# Side-chain requirements of a nanobody directed against CbiX

The target is the cobalamin biosynthesis protein CbiX from *Leucothrix*.

Target sequence: MKSLLLVAHGSRRESSNDAVKQLVTKLRHQLAGSGFDEITHAFLELTTPSIEDGVSILVDAGSIDIVVMPYFLAPGIHVVDDLPELIDVARTTYPSVNFTVTPHLGEVDGMVSLILQSAGATA

Starting nanobody, numbered sequentially rather than by an antibody scheme: QVQLVESGGGLVQAGGSLRLSCAASGRTSGIRAMGWFRQAPGKEREFVAAIRWVGTKIYYADSVKGRFTISRDNAKNTVYLQMNSLKPEDTAVYYCAASLGLKLGSDPEEYDYWGQGTQVTVSS

Predicted structure:
């Protein structure tokens, strides 16, 4: 079973966290044909579910292959240092599970095209 | 809910040592840092030391650097404060604190959970 864990920063302001939850709801509507069997989210800090919680949810559902997508536009300290450290703990906790961390969202192919298309759609 | 319980306080002569422990229980997933503060009578709560729960980052107040050592045991959800070369001015109630944020800071407002405190008394 292959799962997607979308990791966001986390905020004490609920509106920011709710936007991440709404995005995951939209992703689940396209789950069929995506190559993933499960999708959930987690937060790096300040709110729940934590990364530990999100990993536990996916492992309990039967995941043996977890792809971690950092939902960040810029490669700050959290992307470079903090998130990899927390995933290394998860590798130790679940040695039979394969964890892959993708490039953060700001570095994915197609970001330039997405920006241009989205800005042009306001006409 | 996270509960923090300190232990290891007591009376000790100047120049002596004590080791404080703080055990965390409850919903401890998501703890990112733990630390120690202290409060002497009539004074404001003062930062002592903090440690990142994952990784290697540690921060000490200048007044204790070189004498106190903070450490952790993640398997026991416990943080320790080894206090050496104790002075009468170290006399205070010592509080354990936990943060859900990654910042290692001296501001009490950045800590989400607090213990009940343990008394440390250093006699001359």
């Amino acid at each position: 079973m292959k799962s997607l864990l979308l990791v966001a920063h986390g905020s004490r302001r609920e509106s920011s966290n709710d936007a991440v939850k709404q995005l995951v709801t939209k992703l689940r509507h396209q789950l069929a044909g995506s190559g993933f069997d499960e999708i959930t989210h987690a937060f790096l800090e300040l709110t729940t579910p934590s990364i530990e919680d999100g990993v536990s949810i996916l492992v309990d559902a039967g995941s043996i292959d977890i792809v971690v997508m950092p939902y960040f536009l810029a490669p700050g300290i959290h992307v470079v240092d903090d998130l990899p450290e927390l995933i290394d703990v998860a590798r130790t906790t679940y040695p039979s599970v394969n964890f892959t961390v993708t490039p953060h969202l700001g570095e994915v192919d197609g970001m330039v095209s997405l920006i241009l298309q989205s800005a042009g759609a306001t006409a | 809910q996270v509960q923090l319980v300190e232990s290891g306080g007591g009376l000790v002569q100047a120049g002596g040592s004590l080791r404080l422990s703080c055990a965390a229980s409850g919903r401890t997933s998501g703890i990112r840092a733990m630390g120690w503060f202290r409060q002497a009578p009539g004074k404001e709560r003062e930062f002592v030391a903090a440690i990142r729960w994952v990784g290697t980052k540690i921060y000490y107040a200048d007044s204790v650097k070189g004498r106190f050592t903070i450490s952790r045991d993640n398997a026991k959800n416990t943080v320790y404060l080894q206090m050496n070369s104790l002075k009468p001015e170290d006399t205070a109630v010592y509080y354990c604190a936990a943060s859900l944020g990654l910042k290692l800071g001296s501001d009490p407002e950045e800590y989400d959970y607090w213990g009940q405190g343990t008394q440390v008394t250093v006699s001359s």

All structures and changes in binding described here are computational predictions, not experimental observations.

## The CDR3 and CDR2 contacts

The first mutant, L102Y in CDR3, is predicted to be deleterious relative to the starting design, which remains the reference, meaning the best design so far. Leu102 rests against target Leu44, Glu45 and Asp82, and its backbone hydrogen-bonds to Glu45. Tyrosine preserves these interactions and also reaches target His78. The contacts do not explain the decline, although a rigid ring may fit less comfortably than leucine.

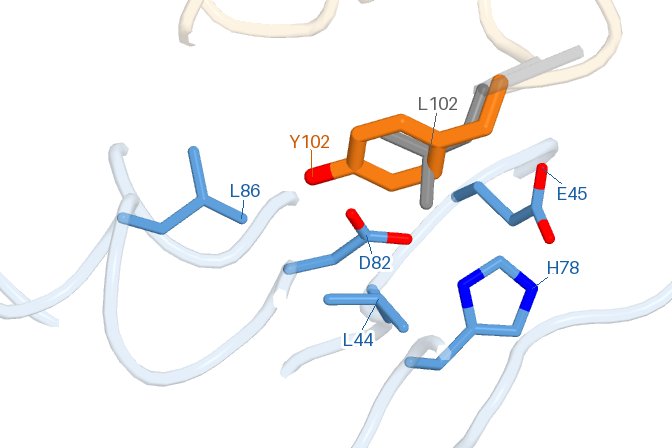
L102Y, with the old side chain in gray, the new one in orange, and target Leu44, Glu45, His78, Asp82 and Leu86 in blue. Throughout, dashed lines are the polar contacts of just the one model drawn; the text counts only contacts that most of the models share.

Nearby in CDR3, L100E is also predicted to be deleterious. Leucine and glutamate make the same main-chain hydrogen bond with target Leu46, so no lost contact accounts for the result. A plausible cost is the placement of a negative charge beside a hydrophobic residue on a largely acidic surface.

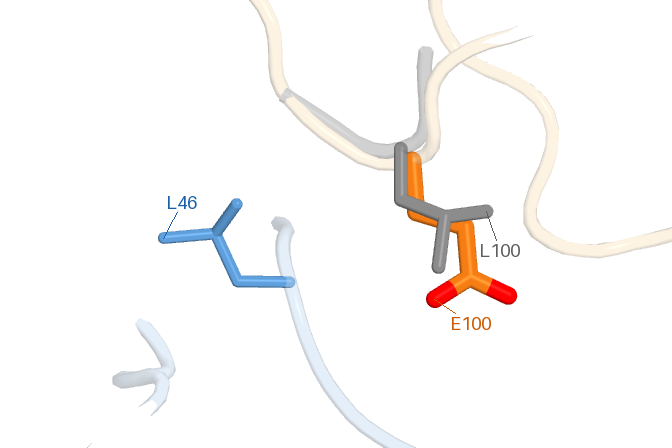
L100E beside target Leu46.

For V54R, in CDR2, the prediction is strongly deleterious. Val54 lies against Glu85, Leu86 and Val89 on a target helix, whereas the mutant cannot be placed reliably on the target. Arginine might in principle pair with Glu85, but its long, charged side chain probably suits the hydrophobic part of this patch poorly.

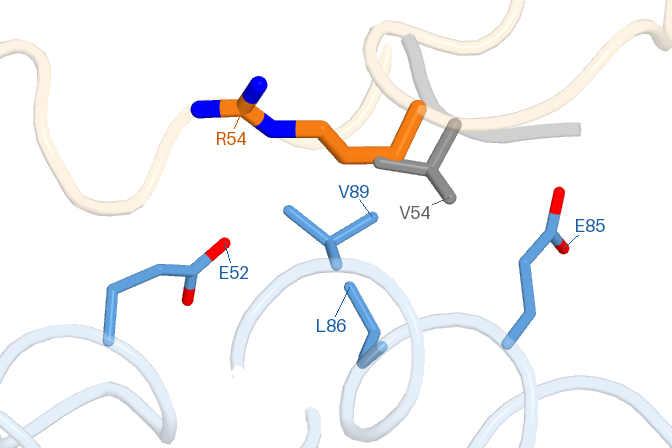
V54R among target Glu52, Glu85, Leu86 and Val89.

The CDR3 edit L102N is likewise predicted to be strongly deleterious. No dependable binding mode emerges, so its contacts cannot be compared with those of the reference. Because asparagine is close to leucine in size but polar, the result suggests that nonpolar packing near target Leu44 matters.

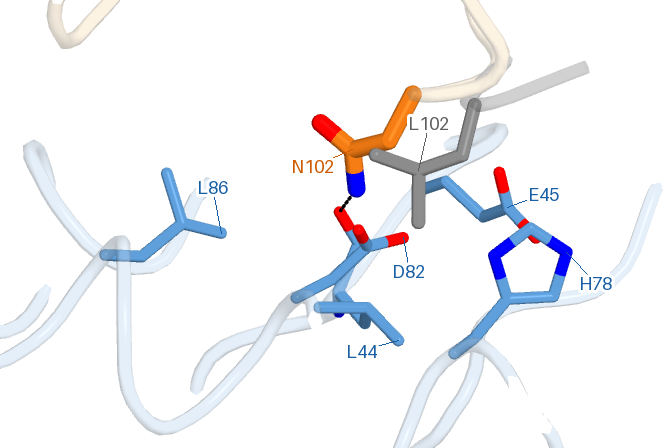
L102N with target Leu44, Glu45, His78, Asp82 and Leu86.

Together, the CDR3 edits L100M and G105S are predicted to be beneficial, and this mutant becomes the reference. Met100 retains the main-chain bond to target Leu46 and adds packing against Leu46 and Thr47, perhaps because its flexible side chain can follow the loop surface. Neither glycine nor serine at binder position 105 holds a lasting contact with the target, though serine could restrain CDR3. The gain cannot be assigned to either edit alone.

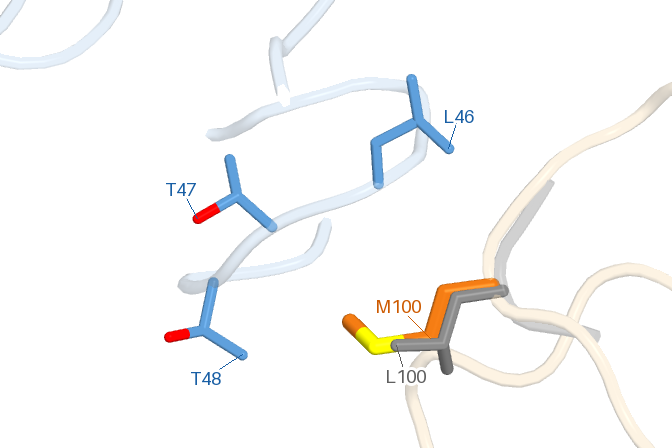
L100M alongside target Leu46, Thr47 and Thr48.

## The CDR1 and CDR3 surfaces

Combining G30H in CDR1 with L102K in CDR3 is predicted to be strongly deleterious. In the reference, Gly30 only grazes target Ser50, while Leu102 packs between the target's Leu44 loop and Asp82. The mutant has no trustworthy pose. Poor tolerance of lysine would agree with the earlier replacements of Leu102, but His30 may also contribute.

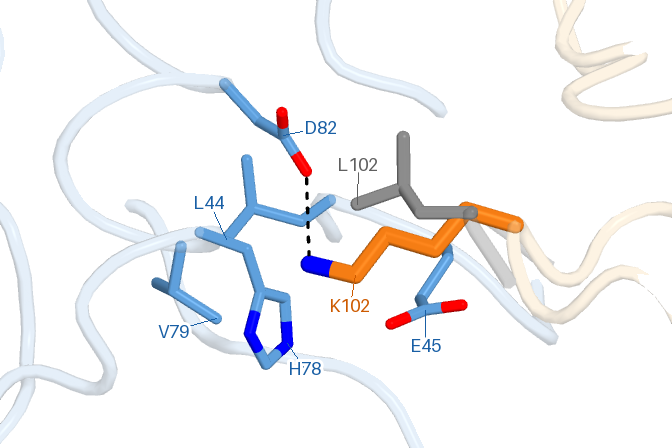
L102K near target Leu44, Glu45, His78, Val79 and Asp82.

S29R, in CDR1, is predicted to be neutral and is not retained. Ser29 hydrogen-bonds to target Asp53, whereas Arg29 leans on target Glu52 and hydrogen-bonds to target Ser56. The exchange appears to be an even one, and the added positive charge forms no salt bridge despite its acidic neighbors.

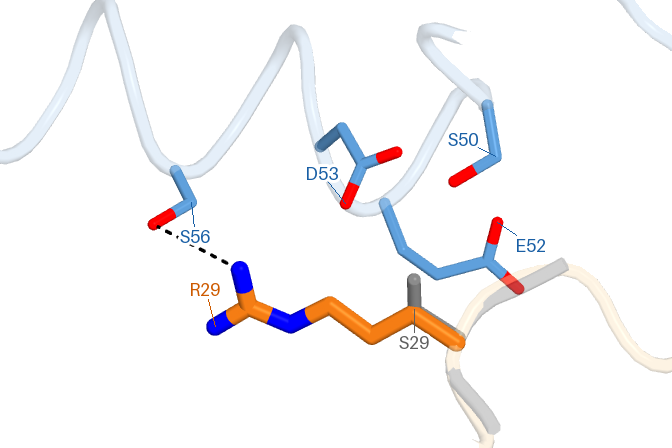
S29R with target Ser50, Glu52, Asp53 and Ser56.

A strongly deleterious effect is predicted for the CDR3 pair S99Q and L102N. Ser99 has a marginal contact with target Arg12, and Gln99 finds no stable partner. Asn102 keeps the backbone bond and packing with target Glu45 and hydrogen-bonds to Asp82, but no longer packs against Leu44.

The nanobody also shifts. Its Arg32 leaves target Glu52 and Leu86 to lie against Glu45 and bond to the backbone of Phe43 and Thr47, and its Ser29 releases target Asp53. The new polar interactions apparently cannot replace leucine's packing, in keeping with L102N alone, although the role of S99Q is unresolved.

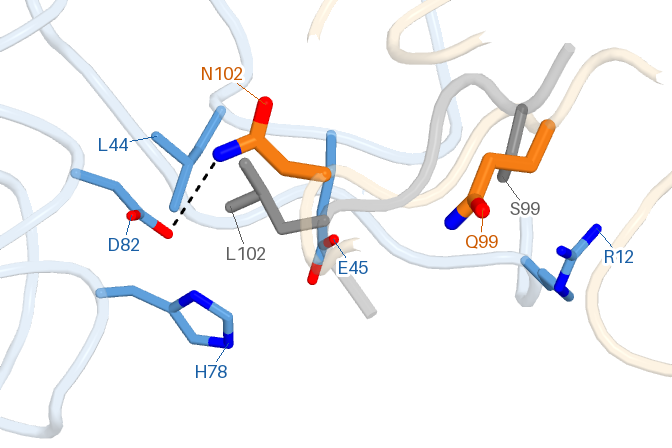
L102N and S99Q with target Arg12, Leu44, Glu45, His78 and Asp82.

The mutant carrying G101E and D112F, both in CDR3, is predicted to be deleterious. Gly101 only brushes target Glu45 and Leu46, whereas Glu101 packs against Leu46 and forms a salt bridge with target Arg12. Phe112 gives up the bridge that Asp112 makes to that same arginine and scarcely reaches it.

Elsewhere, binder Ser29, Arg32 and Val54 lose their respective contacts with target Asp53, Leu86 and Glu85, while binder Arg32, Val54 and Thr56 gain others with target Glu45, Glu52 and Glu85. Relocating the salt bridge may unsettle the wider interface, but the effects of the two edits cannot be separated.

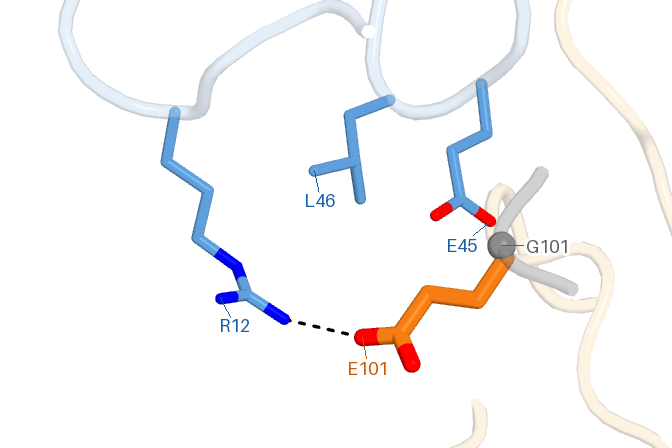
G101E beside target Arg12, Glu45 and Leu46.

G30L, in CDR1, is predicted to be beneficial and joins L100M and G105S in the reference. Where glycine hardly meets target Ser50, leucine packs against Thr47 and Thr48, whose methyl groups offer some nonpolar surface.

The pose shifts as well. Binder Arg32 gains hydrogen bonds to the backbone of target Phe43 and Thr47 and packing against Glu45, giving up its salt bridge to Glu52 and its contact with Leu86. Binder Ser29 loses its bond to target Asp53. The same exchanges occur in the S99Q and L102N mutant, so the shift is not sufficient for a gain. It probably pays here because Leu30 adds packing while Leu102 is preserved.

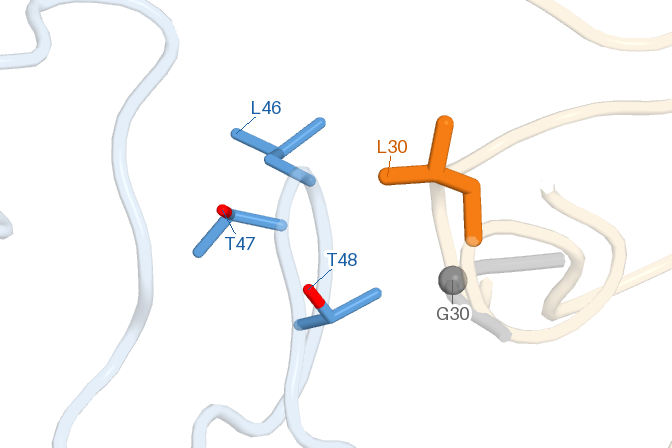
G30L with target Leu46, Thr47 and Thr48, the old binder overlaid on the new pose.

## Contacts with the target helices and the Phe43–Ser50 loop

Against this reference, V54I in CDR2 with L102H in CDR3 is predicted to be deleterious. Isoleucine touches the same target residues as valine now does: Glu52, Leu86 and Val89. His102 keeps the contacts with target Leu44 and Leu86 and the backbone bond to Glu45, trades packing against Asp82 for Glu45, and adds a hydrogen bond to the Leu44 backbone. Binder Arg52 also gains a salt bridge with target Glu85. These contacts offer no clear cause for the decline. A preference for leucine at position 102 fits the other mutants, but the extra bulk of Ile54 could also matter.

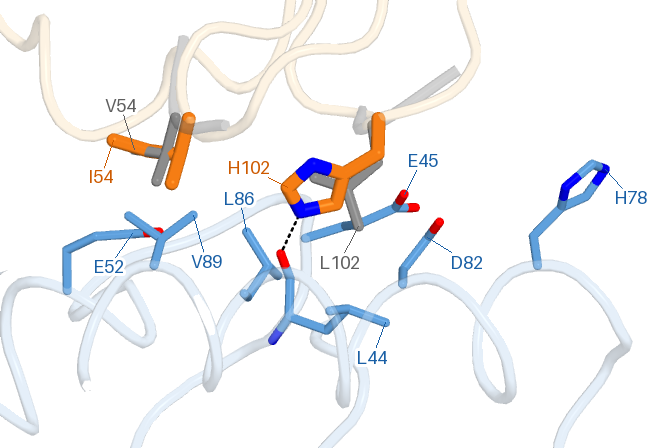
L102H and V54I with target Leu44, Glu45, Glu52, Asp82, Leu86 and Val89.

The prediction for R32L in CDR1 with K57R in CDR2 is strongly deleterious. Arg32 hydrogen-bonds to the backbone of target Phe43, Leu44 and Thr47 and lies against Glu45 and Ser50. Leucine keeps only the Glu45 contact. Arg57 preserves the salt bridge of Lys57 to target Glu85, packs against that residue and adds a bridge to Asp82, while binder Arg52 also pairs with Glu85. The added ion pairs seem unable to compensate for the lost hold on the loop backbone.

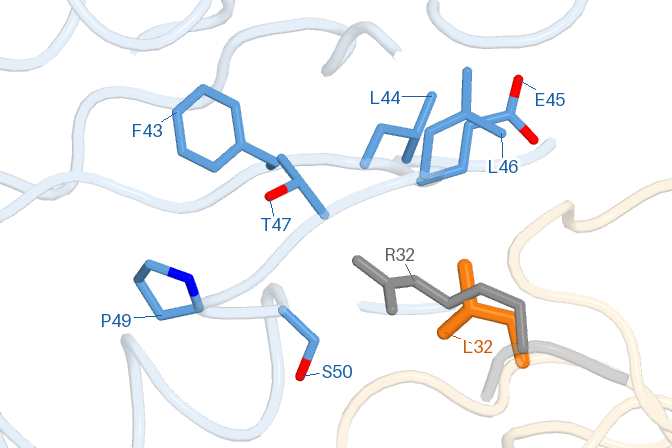
R32L against target Phe43, Leu44, Glu45, Thr47 and Ser50.

Pairing R32H in CDR1 with V54Y in CDR2 is also predicted to be strongly deleterious. The mutant yields no reliable complex. Histidine may fall short of the target backbone that arginine reaches, and tyrosine may crowd the patch at target Leu86 and Val89, but neither effect can be confirmed without a pose.

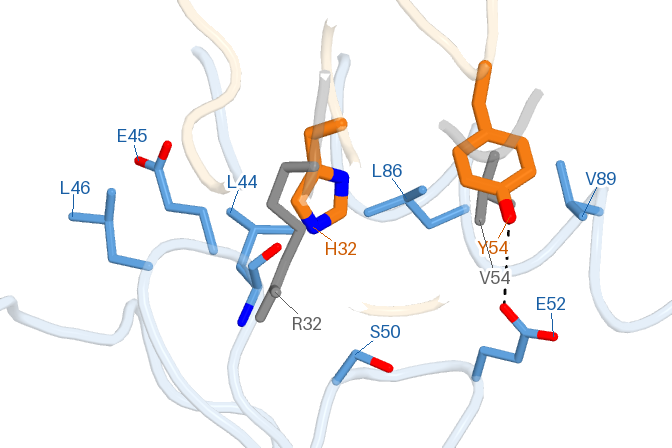
R32H and V54Y with target Leu44, Glu45, Ser50, Glu52, Leu86 and Val89.

On its own, R32H is predicted to be strongly deleterious. His32 still rests on target Glu45, but the Ser50 contact and the bonds to the Phe43, Leu44 and Thr47 backbone disappear. This mutant isolates position 32 and shows that a large predicted loss does not require V54Y. Arginine's long reach and its guanidinium group, which can donate hydrogen bonds in several directions, probably explain its fit to this loop.

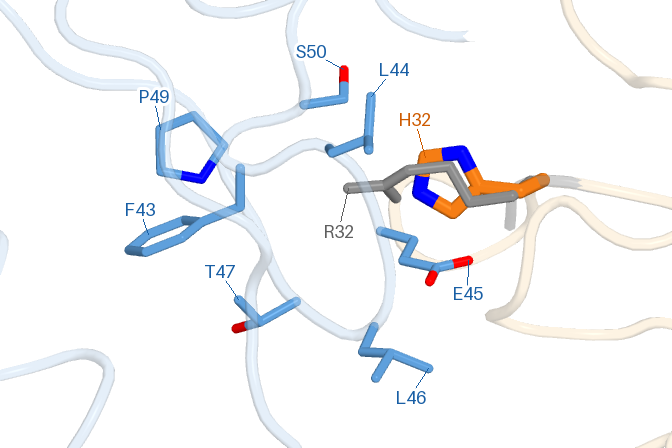
R32H beside target Phe43, Leu44, Glu45, Thr47 and Ser50.

The CDR3 reversion M100L is predicted to be neutral, and the reference keeps methionine. In the current pose, both residues make the main-chain bond to target Leu46 and pack against it. Met100 no longer packs against target Thr47, which binder Leu30 now contacts. The earlier joint gain may therefore stem from G105S, or from an advantage of methionine that lapses once Leu30 is present.

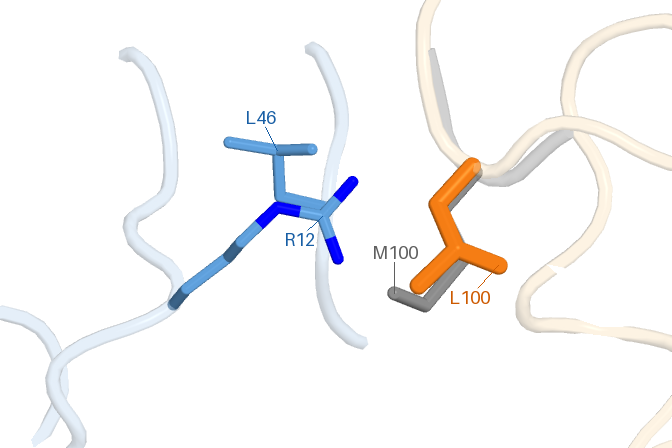
M100L with target Arg12 and Leu46.

A mutant with R32K in CDR1 and G101F in CDR3 is predicted to be strongly deleterious. Lys32 conserves the charge but retains only the packing against target Glu45. Phe101 replaces glycine's glancing contacts with packing against target Arg12 and Leu46. A penalty from phenylalanine cannot be excluded, but the lost backbone bonds echo R32L and R32H, suggesting that arginine's geometry matters beyond its charge.

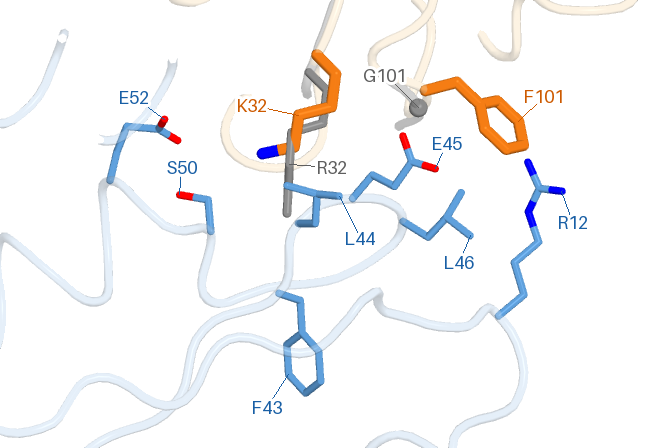
R32K and G101F with target Arg12, Phe43, Leu44, Glu45, Leu46 and Ser50.

## The interface as a whole

The best design carries G30L, L100M and G105S. Together these edits are predicted to be strongly beneficial relative to the starting nanobody, and the interface is modelled with confidence.

Final sequence: QVQLVESGGGLVQAGGSLRLSCAASGRTSLIRAMGWFRQAPGKEREFVAAIRWVGTKIYYADSVKGRFTISRDNAKNTVYLQMNSLKPEDTAVYYCAASMGLKLSSDPEEYDYWGQGTQVTVSS

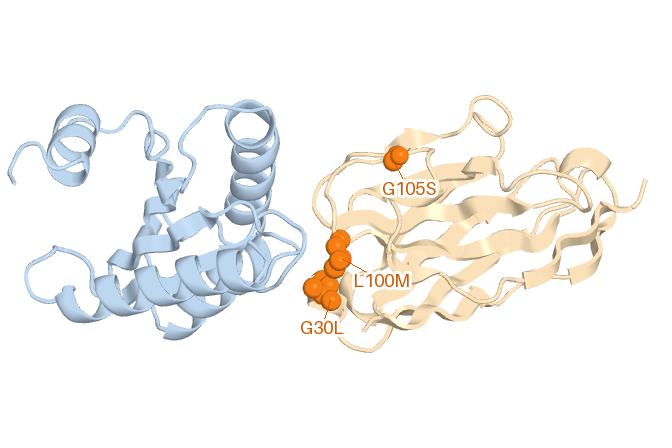
The final complex, with the target in pale blue, the binder in pale orange and the side chains changed by G30L, L100M and G105S as orange spheres.

The predictions favor a binder that holds the target's Phe43–Ser50 loop through backbone hydrogen bonds and adjacent nonpolar packing. On the binder, this means arginine at position 32 to engage the loop backbone, leucine at 30 against target Thr47 and Thr48, and leucine at 102 between target Leu44, Asp82 and Leu86. Binder position 100 accepts methionine or leucine beside target Leu46, and a compact valine at 54 suits the helical patch at target Leu86 and Val89. Binder Ser105 is retained, although its own contribution is unknown.

Around this core, binder Arg52, Lys57 and Asp112 pair with target Asp82, Glu85 and Arg12, respectively, and binder Arg27 hydrogen-bonds to target Thr48, though none is tested in isolation. The predictions disfavor replacing binder Arg32, introducing polar, charged or aromatic residues at 102, and placing arginine at 54 or glutamate at 100. Extra salt bridges or packing elsewhere are not expected to make up for the loss of the core contacts.